# An antibody Fv against a DUF2794 domain-containing protein

The target is a DUF2794 domain-containing protein from Alphaproteobacteria.

Target sequence: MSQVSNPKKSRRPLYFTRSELGLILAAYSARVAAGEWRDYALDHLTGSAAFSIFRHTHETPVYVIEKQQRHHKERPQFILRDNKRVLCKATMVQDVINHFDKLPRLISG

Starting Fv, numbered sequentially along each chain: VH: QVQLQQSGTELVMPGASVKMSCKASGYIFTLDYMHWVKQRPGQGLEWIGSIQIGSGKTSHNEKFKGKATLTVDESSSTAYMQLSSLTSEDSAVYFCSRDLYTEPYMAYWGQGTSVTVSS VL: DIVLTQSPAILSVSPGERVSFSCRASQNVLVLLHWYQQRTNESPRLIIKYASQLESGIPSRFSGSGSGTDFTLSINSVESEDIADYYCQQMFDEPLTFGGGTKLELK

Backbone model:
């Protein structure tokens, strides 16, 4: 087993800032009003925060907006992804949300 | 449902300090913020600063840095603001307002604390 | 600091009229602009969030529009209970700032 200690990650979970979360929630709420999305989940882990969007509760997320910061000295990165693909990466959440607004409408019955 | 109850009217002398309270009821979440807002008689609203309930981390409008000290007692769900070196310019109504982590806008307001600095 | 300029300072209207309140930001605040109503001797009350989304419990005669730097609050048929001061407020960047307010009064 290697004895090399990694640089210490953030001592506490990573969170969205108030403006970051506000922008995400504003875009999310607009799509809920249109009937496309039904639920979300927020998760905060060491080095990452995730806003997961669901068409239906108990399904896999249709989209995830993730904030990543692997080391306390680097700027956070924002990622928009669906089930398995990265759709957008940016250093500002509003750039992710710009792509978010361009996504095709979710599949509806 | 969040409700905010502020402490009562303060009549104070110039140069003194005053400490007011804002007690929250209902569910309290450590990531929420308490904001403080000043309104002079017949004037608009001015943001003083905020404090995160669980961490005690503060942000201030630069105009109020050194004037206003924000603290929180998480166990009693009470936020405090202390104003120092009072002048007539500090005579105002002071509101607390809470934004919730998942509702990042100022939806919940206290009734206000009136401070009058007598000459 | 982001300056929010509200115009006009005073709106005088008759009941049933449509009114619009203007708020202009000195820089792009995206949709992180909120509207508050404050009746005489009361606390501010959130009425519109994210520029255009009606807060729960607020009458549907209120609406908001805009993004970026130009924002509008509208009441499509003014009622006497709407007499108040109205403020816009941005939460895009600190310090958080309010507009100077627009007073709505009846003729």
């Amino acid at each position: 087993m290697s004895q090399v200690s990694n640089p210490k990650k953030s001592r506490r979970p990573l969170y969205f800032t108030r403006s970051e979360l506000g922008l995400i929630l504003a875009a999310y709420s607009a799509r809920v009003a249109a009937g496309e999305w039904r639920d979300y989940a927020l998760d905060h882990l060491t080095g990452s925060a995730a806003f997961s969007i669901f068409r239906h509760t108990h399904e896999t997320p249709v989209y995830v907006i993730e904030k990543q910061q692997r080391h306390h000295k680097e700027r956070p990165q924002f990622i928009l992804r669906d089930n398995k693909r990265v759709l957008c990466k940016a250093t500002m959440v509003q750039d992710v949300i710009n792509h978010f607004d361009k996504l095709p409408r979710l599949i509806s019955g | 449902q969040v409700q905010l109850q502020q402490s009562g009217t303060e009549l104070v002398m110039p140069g003194a300090s005053v400490k007011m309270s804002c007690k929250a009821s209902g569910y309290i979440f450590t990531l929420d913020y308490m904001h403080w807002v000043k309104q002079r008689p017949g004037q608009g609203l001015e943001w003083i600063g905020s404090i995160q309930i669980g961490s005690g981390k503060t942000s201030h409008n630069e105009k109020f840095k050194g004037k206003a000290t924000l603290t929180v007692d998480e166990s009693s769900s009470t936020a405090y603001m202390q104003l120092s070196s009072l002048t007539s310019e500090d005579s105002a109504v002071y509101f607390c307002s809470r934004d919730l982590y998942t509702e990042p806008y100022m939806a919940y307001w206290g009734q206000g604390t009136s401070v009058t600095v007598s000459s | 600091d982001i300056v929010l300029t509200q115009s006009p300072a005073i709106l005088s209207v008759s009941p049933g009229e449509r009114v619009s309140f203007s708020c202009r930001a000195s820089q792009n605040v995206l949709v992180l602009l909120h509207w508050y109503q404050q009746r005489t001797n009361e606390s501010p009350r959130l009425i519109i969030k994210y520029a255009s989304q009606l807060e729960s419990g607020i009458p549907s005669r209120f609406s908001g529009s805009g993004s970026g730097t130009d924002f509008t609050l509208s009441i499509n048929s003014v009622e006497s209970e709407d007499i108040a001061d109205y403020y816009c407020q941005q939460m895009f960047d600190e310090p958080l700032t309010f507009g100077g307010g627009t007073k709505l009064e009846l003729k």

Every structure and binding outcome described here is a computational prediction, not a measurement.

## CDR-L1 beside Leu23 and Gln94

The first mutant, L:L30R, is predicted to stabilize the complex. (H: and L: mark the binder's heavy and light chains; unprefixed residues are the target's.) L:Leu30, in CDR-L1, lies against Leu23 and Gln94, and arginine keeps the same partners, so the contacts alone do not explain the gain. Its long stem may cover the leucine while its polar tip suits the glutamine. This mutant becomes the current lead.

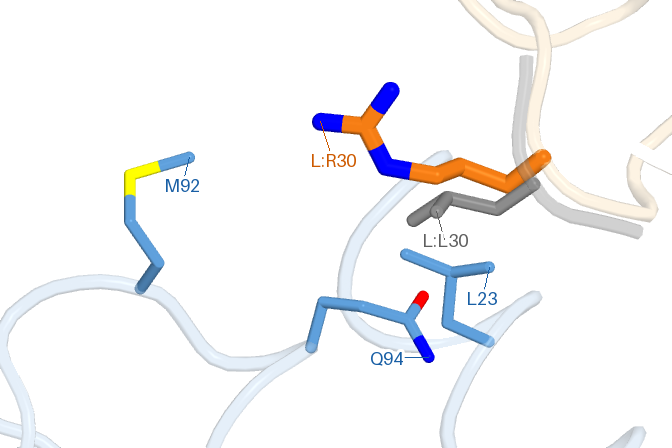
L:L30R near Leu23, Met92 and Gln94, with the old side chain gray, the new one orange and target residues blue, as in all close-ups. Only one of the repeated predictions is pictured each time, with dashes for its possible hydrogen bonds; the text counts only contacts that most of the models share.

## CDR-H1, H:Tyr101 and L:Val31

H:T30P+H:Y101N is predicted to destabilize the complex strongly. In the current lead, H:Tyr101 of CDR-H3 rests against Leu21 and His44, hydrogen-bonds to His44 and makes a backbone hydrogen bond to Arg18. H:Thr30, in CDR-H1, has no lasting contact with the target. The mutant cannot be placed reliably, so its contacts are unknown. Losing the large ring is a plausible cause, but this pair alone cannot separate the edits.

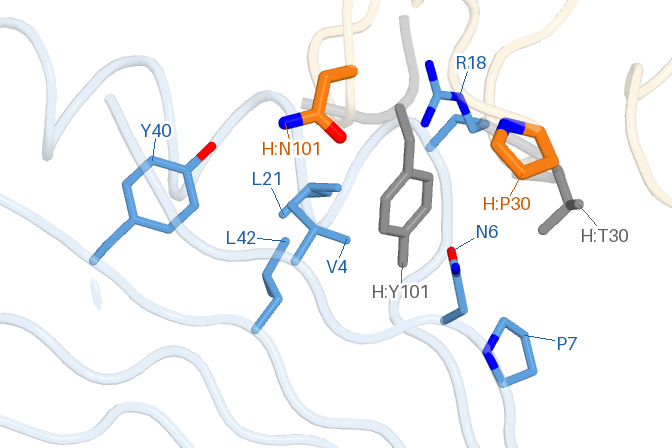
H:T30P+H:Y101N laid onto the lead's pose, with target residues including Arg18, Leu21, Tyr40 and Leu42.

For H:F29M+H:Y101S, the prediction is a much less stable complex, again without a trustworthy binding mode. H:Phe29 does not consistently touch the target, though it may support the shape of CDR-H1. Serine offers a hydroxyl, as tyrosine does, but has neither its reach nor its broad surface. Suspicion again falls on H:101, with the same caveat about paired edits.

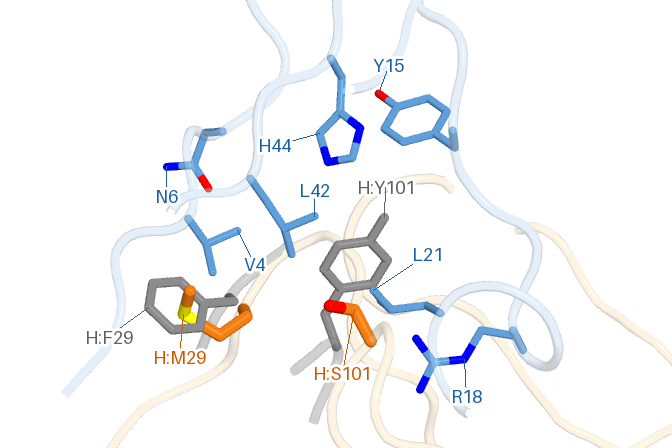
H:F29M+H:Y101S laid onto the lead's pose, with target residues including Arg18, Leu21, Leu42 and His44.

H:T30P on its own leaves predicted stability essentially unchanged. Neither threonine nor proline engages the target in a sustained way, and the loop appears to tolerate the stiffer backbone. The edit is not kept, but it works as a control: H:Y101N is now the likely source of the earlier pair's loss.

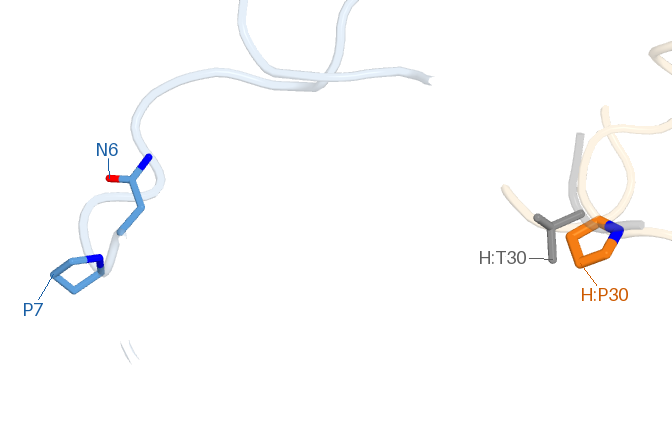
H:T30P with target residues Asn6 and Pro7.

H:F29Y+L:V31I is predicted to destabilize the complex severely, and no dependable pose emerges. In the current lead, H:Phe29 has no regular partner on the target, and L:Val31 of CDR-L1 only grazes Ala26, so the contacts do not account for so large an effect. An added hydroxyl or methyl group could disturb the packing of its own loop, but either edit might be responsible.

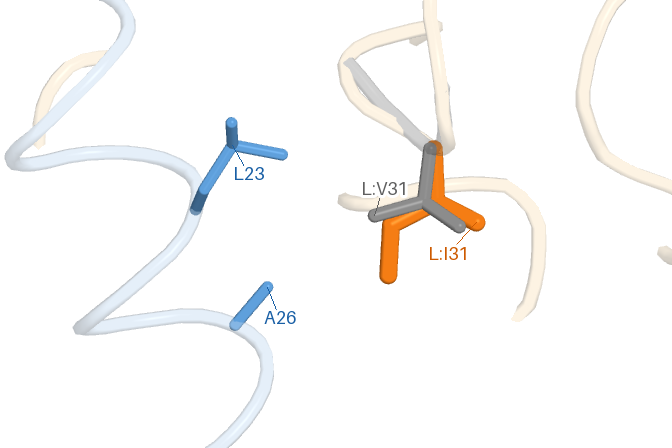
L:V31I, from H:F29Y+L:V31I, laid onto the lead's pose beside Leu23 and Ala26.

## Arg18 and its helix

With H:D99E, the complex is predicted to become more stable. H:Asp99, in CDR-H3, already forms a salt bridge with Arg18. Glutamate preserves it and, being one methylene longer, also lies against the arginine. Nearby, L:Met91 comes into contact with Arg18 while H:Tyr33 loses most of its contact. The longer acid seems to seat the arginine better between the chains. The current lead now carries L:L30R+H:D99E.

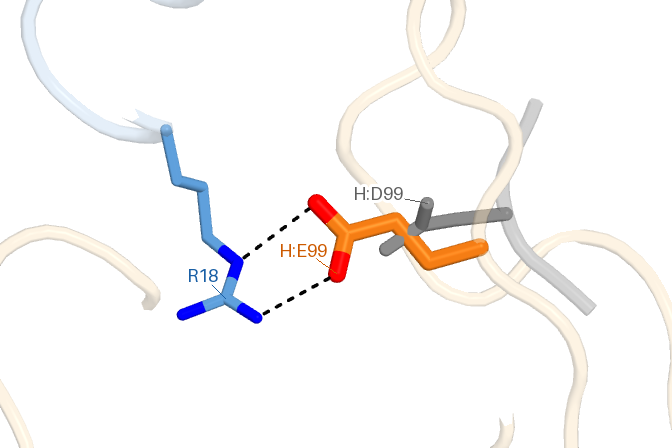
H:D99E with target residue Arg18.

L:L32F is predicted to destabilize the complex sharply. L:Leu32, in CDR-L1, fits against Ser19, Gly22 and Leu23 on the target helix. Because glycine has no side chain, a partner can approach closely there, but shape then matters greatly. The mutant has no credible placement, perhaps because a rigid ring cannot fit the space that leucine fills.

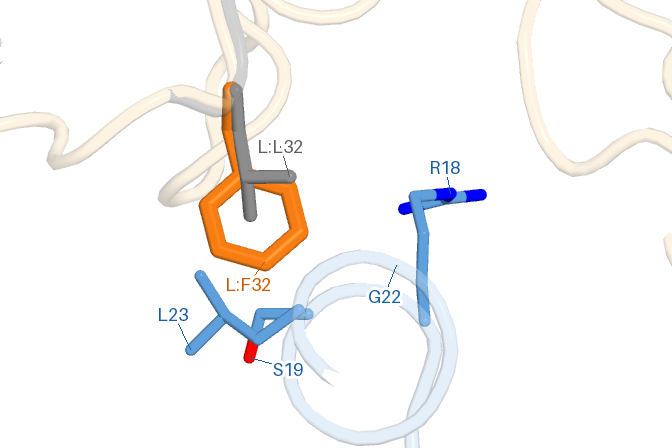
L:L32F laid onto the lead's pose, with Arg18, Ser19, Gly22 and Leu23.

The mutant H:Y33F+L:R30Y is predicted to stabilize the complex. H:Phe33, in CDR-H1, only brushes Arg18, as the tyrosine did, and L:Tyr30 takes over the arginine's contacts with Leu23 and Gln94. Tyrosine could offer the leucine a broad face while retaining a polar tip near the glutamine. Like arginine, it reaches farther than the original leucine. Still, the partners are unchanged and neither edit is tested alone, so the credit belongs to the pair. Both join H:D99E in the current lead.

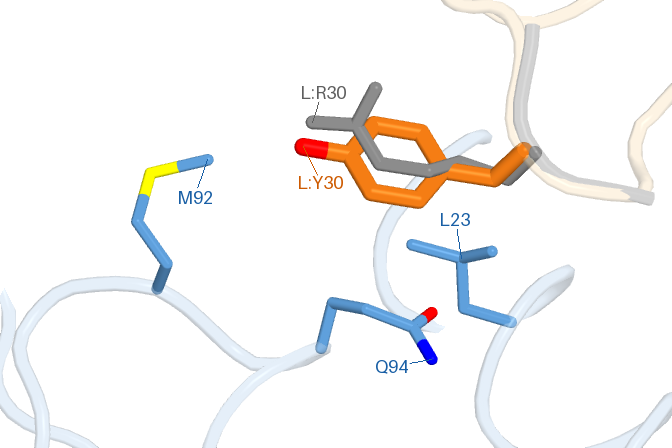
L:R30Y, from H:Y33F+L:R30Y, with Leu23, Met92 and Gln94.

A large predicted destabilization follows L:L32V. The shorter valine still reaches Leu23 but gives up leucine's contacts with Ser19 and Gly22. Taken with the phenylalanine result, this suggests that being hydrophobic is not enough at L:32: the side chain must also match the helix surface in length and shape.

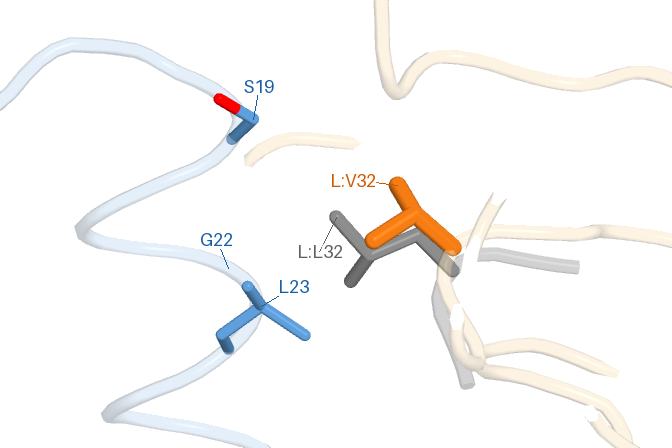
L:L32V with Ser19, Gly22 and Leu23.

H:F33E+L:Q53N is predicted to leave the complex far less stable. H:Glu33 forms a salt bridge with Arg18, which phenylalanine only skimmed. In CDR-L2, however, the hydrogen bond from L:Gln53 to the backbone of Ala26 disappears, and the shorter asparagine just grazes His44. The binder also adopts a different pose. Crowding another acid near H:Glu99 or shortening the amide could each contribute. Either way, a new salt bridge does not guarantee a better interface.

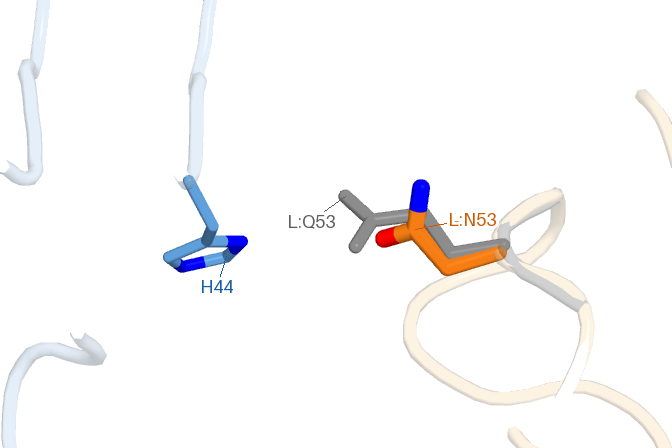
L:Q53N, from H:F33E+L:Q53N, near His44, with the old binder laid onto the new pose.

## CDR-L3 and CDR-H3

L:L96F is predicted to destabilize the complex. L:Leu96, in CDR-L3, makes only glancing contact with Arg18, whereas phenylalanine presses against it. Arg18 also gains contact with H:Phe33 and a hydrogen bond with H:His35. In exchange, it loses its packing with H:Glu99 and L:Met91, and L:Tyr50 loses contact with Gly22. The ring appears to undo the seating that came with H:D99E, and the new contacts evidently do not compensate.

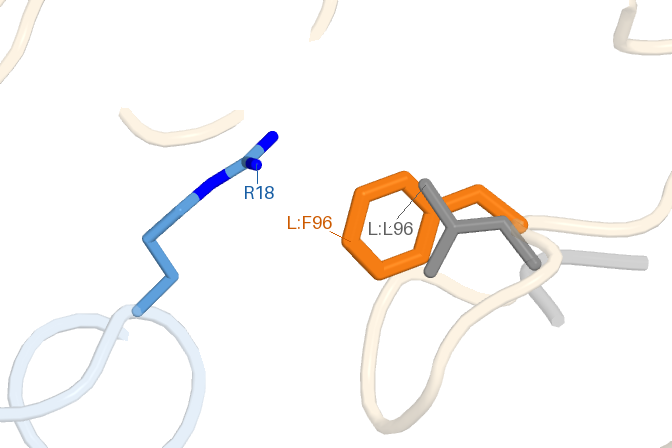
L:L96F with target residue Arg18.

H:P104I brings a strong predicted destabilization. H:Pro104, in CDR-H3, rests on Leu25. Isoleucine instead touches Arg18, Leu21 and Gly22, so a wider spread of contacts comes with a poorer outcome. Proline's ring restrains the backbone as well as providing a compact nonpolar surface, and isoleucine may sacrifice both the loop's shape and the fit to Leu25.

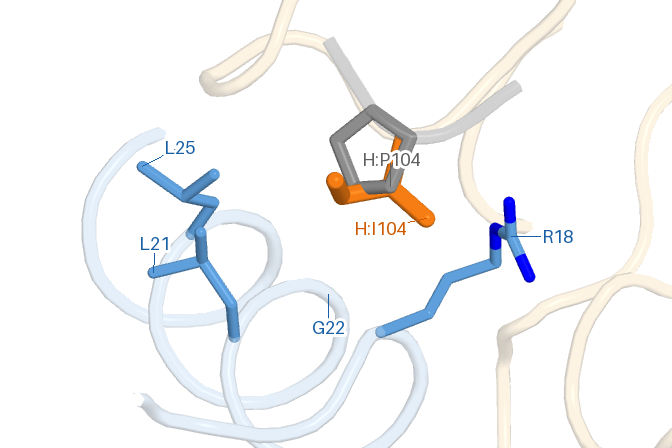
H:P104I with Arg18, Leu21, Gly22 and Leu25.

H:P104S is predicted to destabilize the complex greatly. Serine makes only faint contact with Arg18, Gly22 and Leu25. Since a small polar residue and a larger hydrophobic one both fare badly, bulk alone is an unlikely explanation. Both lack proline's backbone constraint and its firm contact with Leu25.

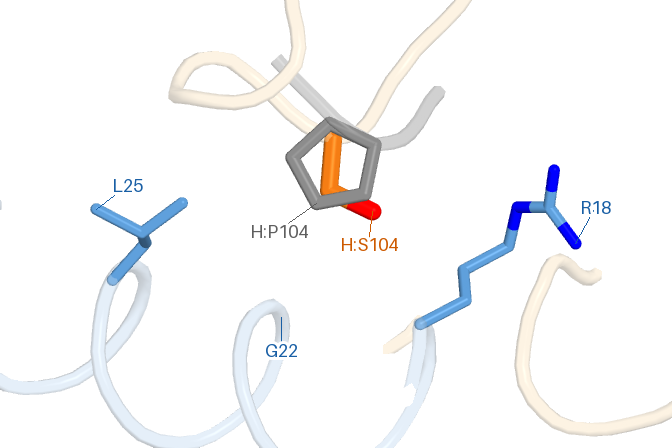
H:P104S with Arg18, Gly22 and Leu25.

For H:F29Y+H:Y101I, the modelled complex is much less stable. Position H:29 stays without a consistent target partner. H:Ile101 still meets Leu21 but loses both the packing and the hydrogen bond that tyrosine makes with His44. This fits the asparagine and serine mutants, suggesting that H:101 needs nonpolar surface and a far-reaching polar group together. H:F29Y also appears in an earlier destabilized pair, however, so it may share the blame.

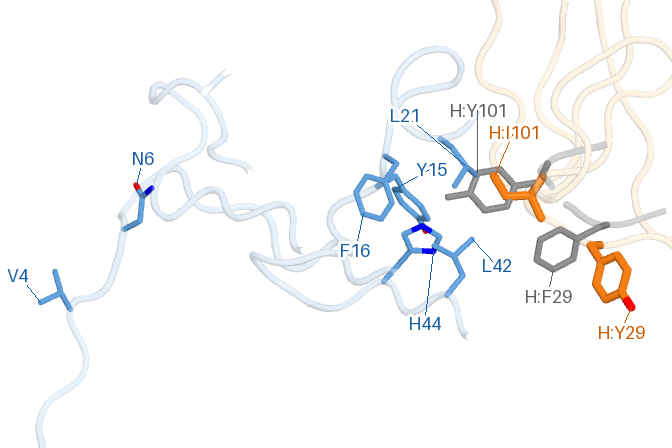
H:F29Y+H:Y101I with target residues including Tyr15, Leu21, Leu42 and His44.

L:E94R is predicted to destabilize the complex profoundly. In the current lead, L:Glu94 of CDR-L3 forms a salt bridge with Arg18. Reversing the charge removes that attraction and would probably put like charges side by side. The mutant cannot be positioned with confidence, so repulsion remains an inference.

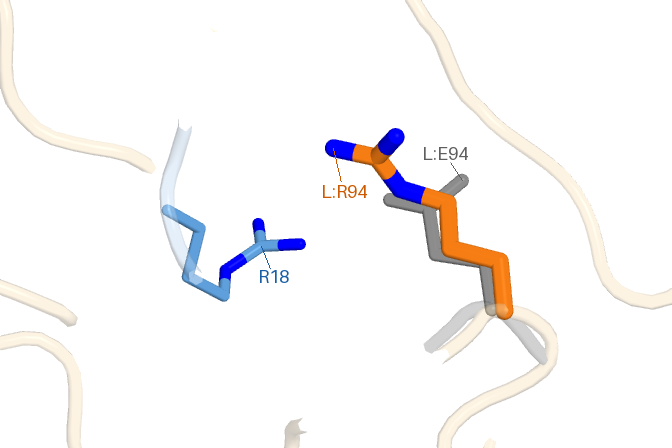
L:E94R laid onto the lead's pose, with Arg18.

## The whole interface

The best design is the current lead, which differs from the start by H:Y33F+H:D99E+L:L30Y. Its complex is predicted to be far more stable than the starting one, and its interface is modelled with confidence.

Final Fv: VH: QVQLQQSGTELVMPGASVKMSCKASGYIFTLDFMHWVKQRPGQGLEWIGSIQIGSGKTSHNEKFKGKATLTVDESSSTAYMQLSSLTSEDSAVYFCSRELYTEPYMAYWGQGTSVTVSS VL: DIVLTQSPAILSVSPGERVSFSCRASQNVYVLLHWYQQRTNESPRLIIKYASQLESGIPSRFSGSGSGTDFTLSINSVESEDIADYYCQQMFDEPLTFGGGTKLELK

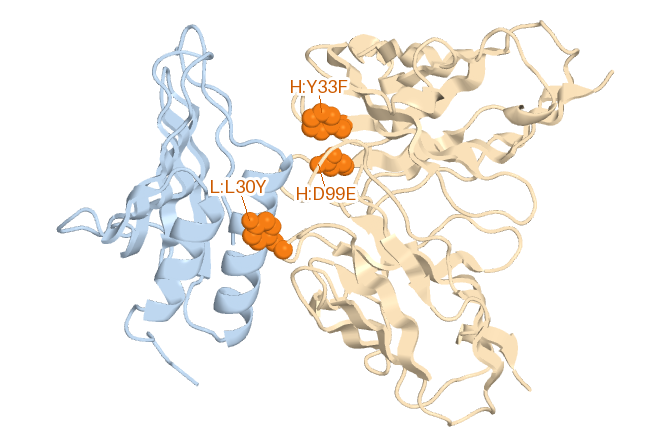
The final complex, with the target pale blue, the binder pale orange and side chains that differ from the start as orange spheres.

## What this target wants from a binder

The predictions favor a binder that surrounds Arg18 with acidic and nonpolar side chains. H:Glu99 and L:Glu94 supply salt bridges, with glutamate preferred over aspartate at H:99, while L:Met91 lies against the arginine. They disfavor a positive charge at L:94 and an aromatic ring at L:96.

Along the helix, the predictions favor a close fit: leucine at L:32 over Ser19, Gly22 and Leu23, and proline at H:104 against Leu25. Both larger and smaller replacements fare much worse. Tyrosine appears best at H:101, where it spans Leu21 and His44, though that evidence comes from paired edits. Position L:30, facing Leu23 and Gln94, is more accommodating and seems to prefer a long side chain with a polar end.

Completing the modelled interface are H:Leu31 on Tyr15, L:Phe92 on Ser19, L:Tyr50 across Gly22, Leu25 and Ala26, and L:Gln53 bonded to the Ala26 backbone. None of these is edited alone, so their individual importance is unknown. Edits at H:29 and L:31, and the H:F33E+L:Q53N pair, deserve caution because they appear only in destabilized mutants. Above all, the predictions favor refining existing contacts and avoiding new ones that displace the fit around Arg18 and its helix.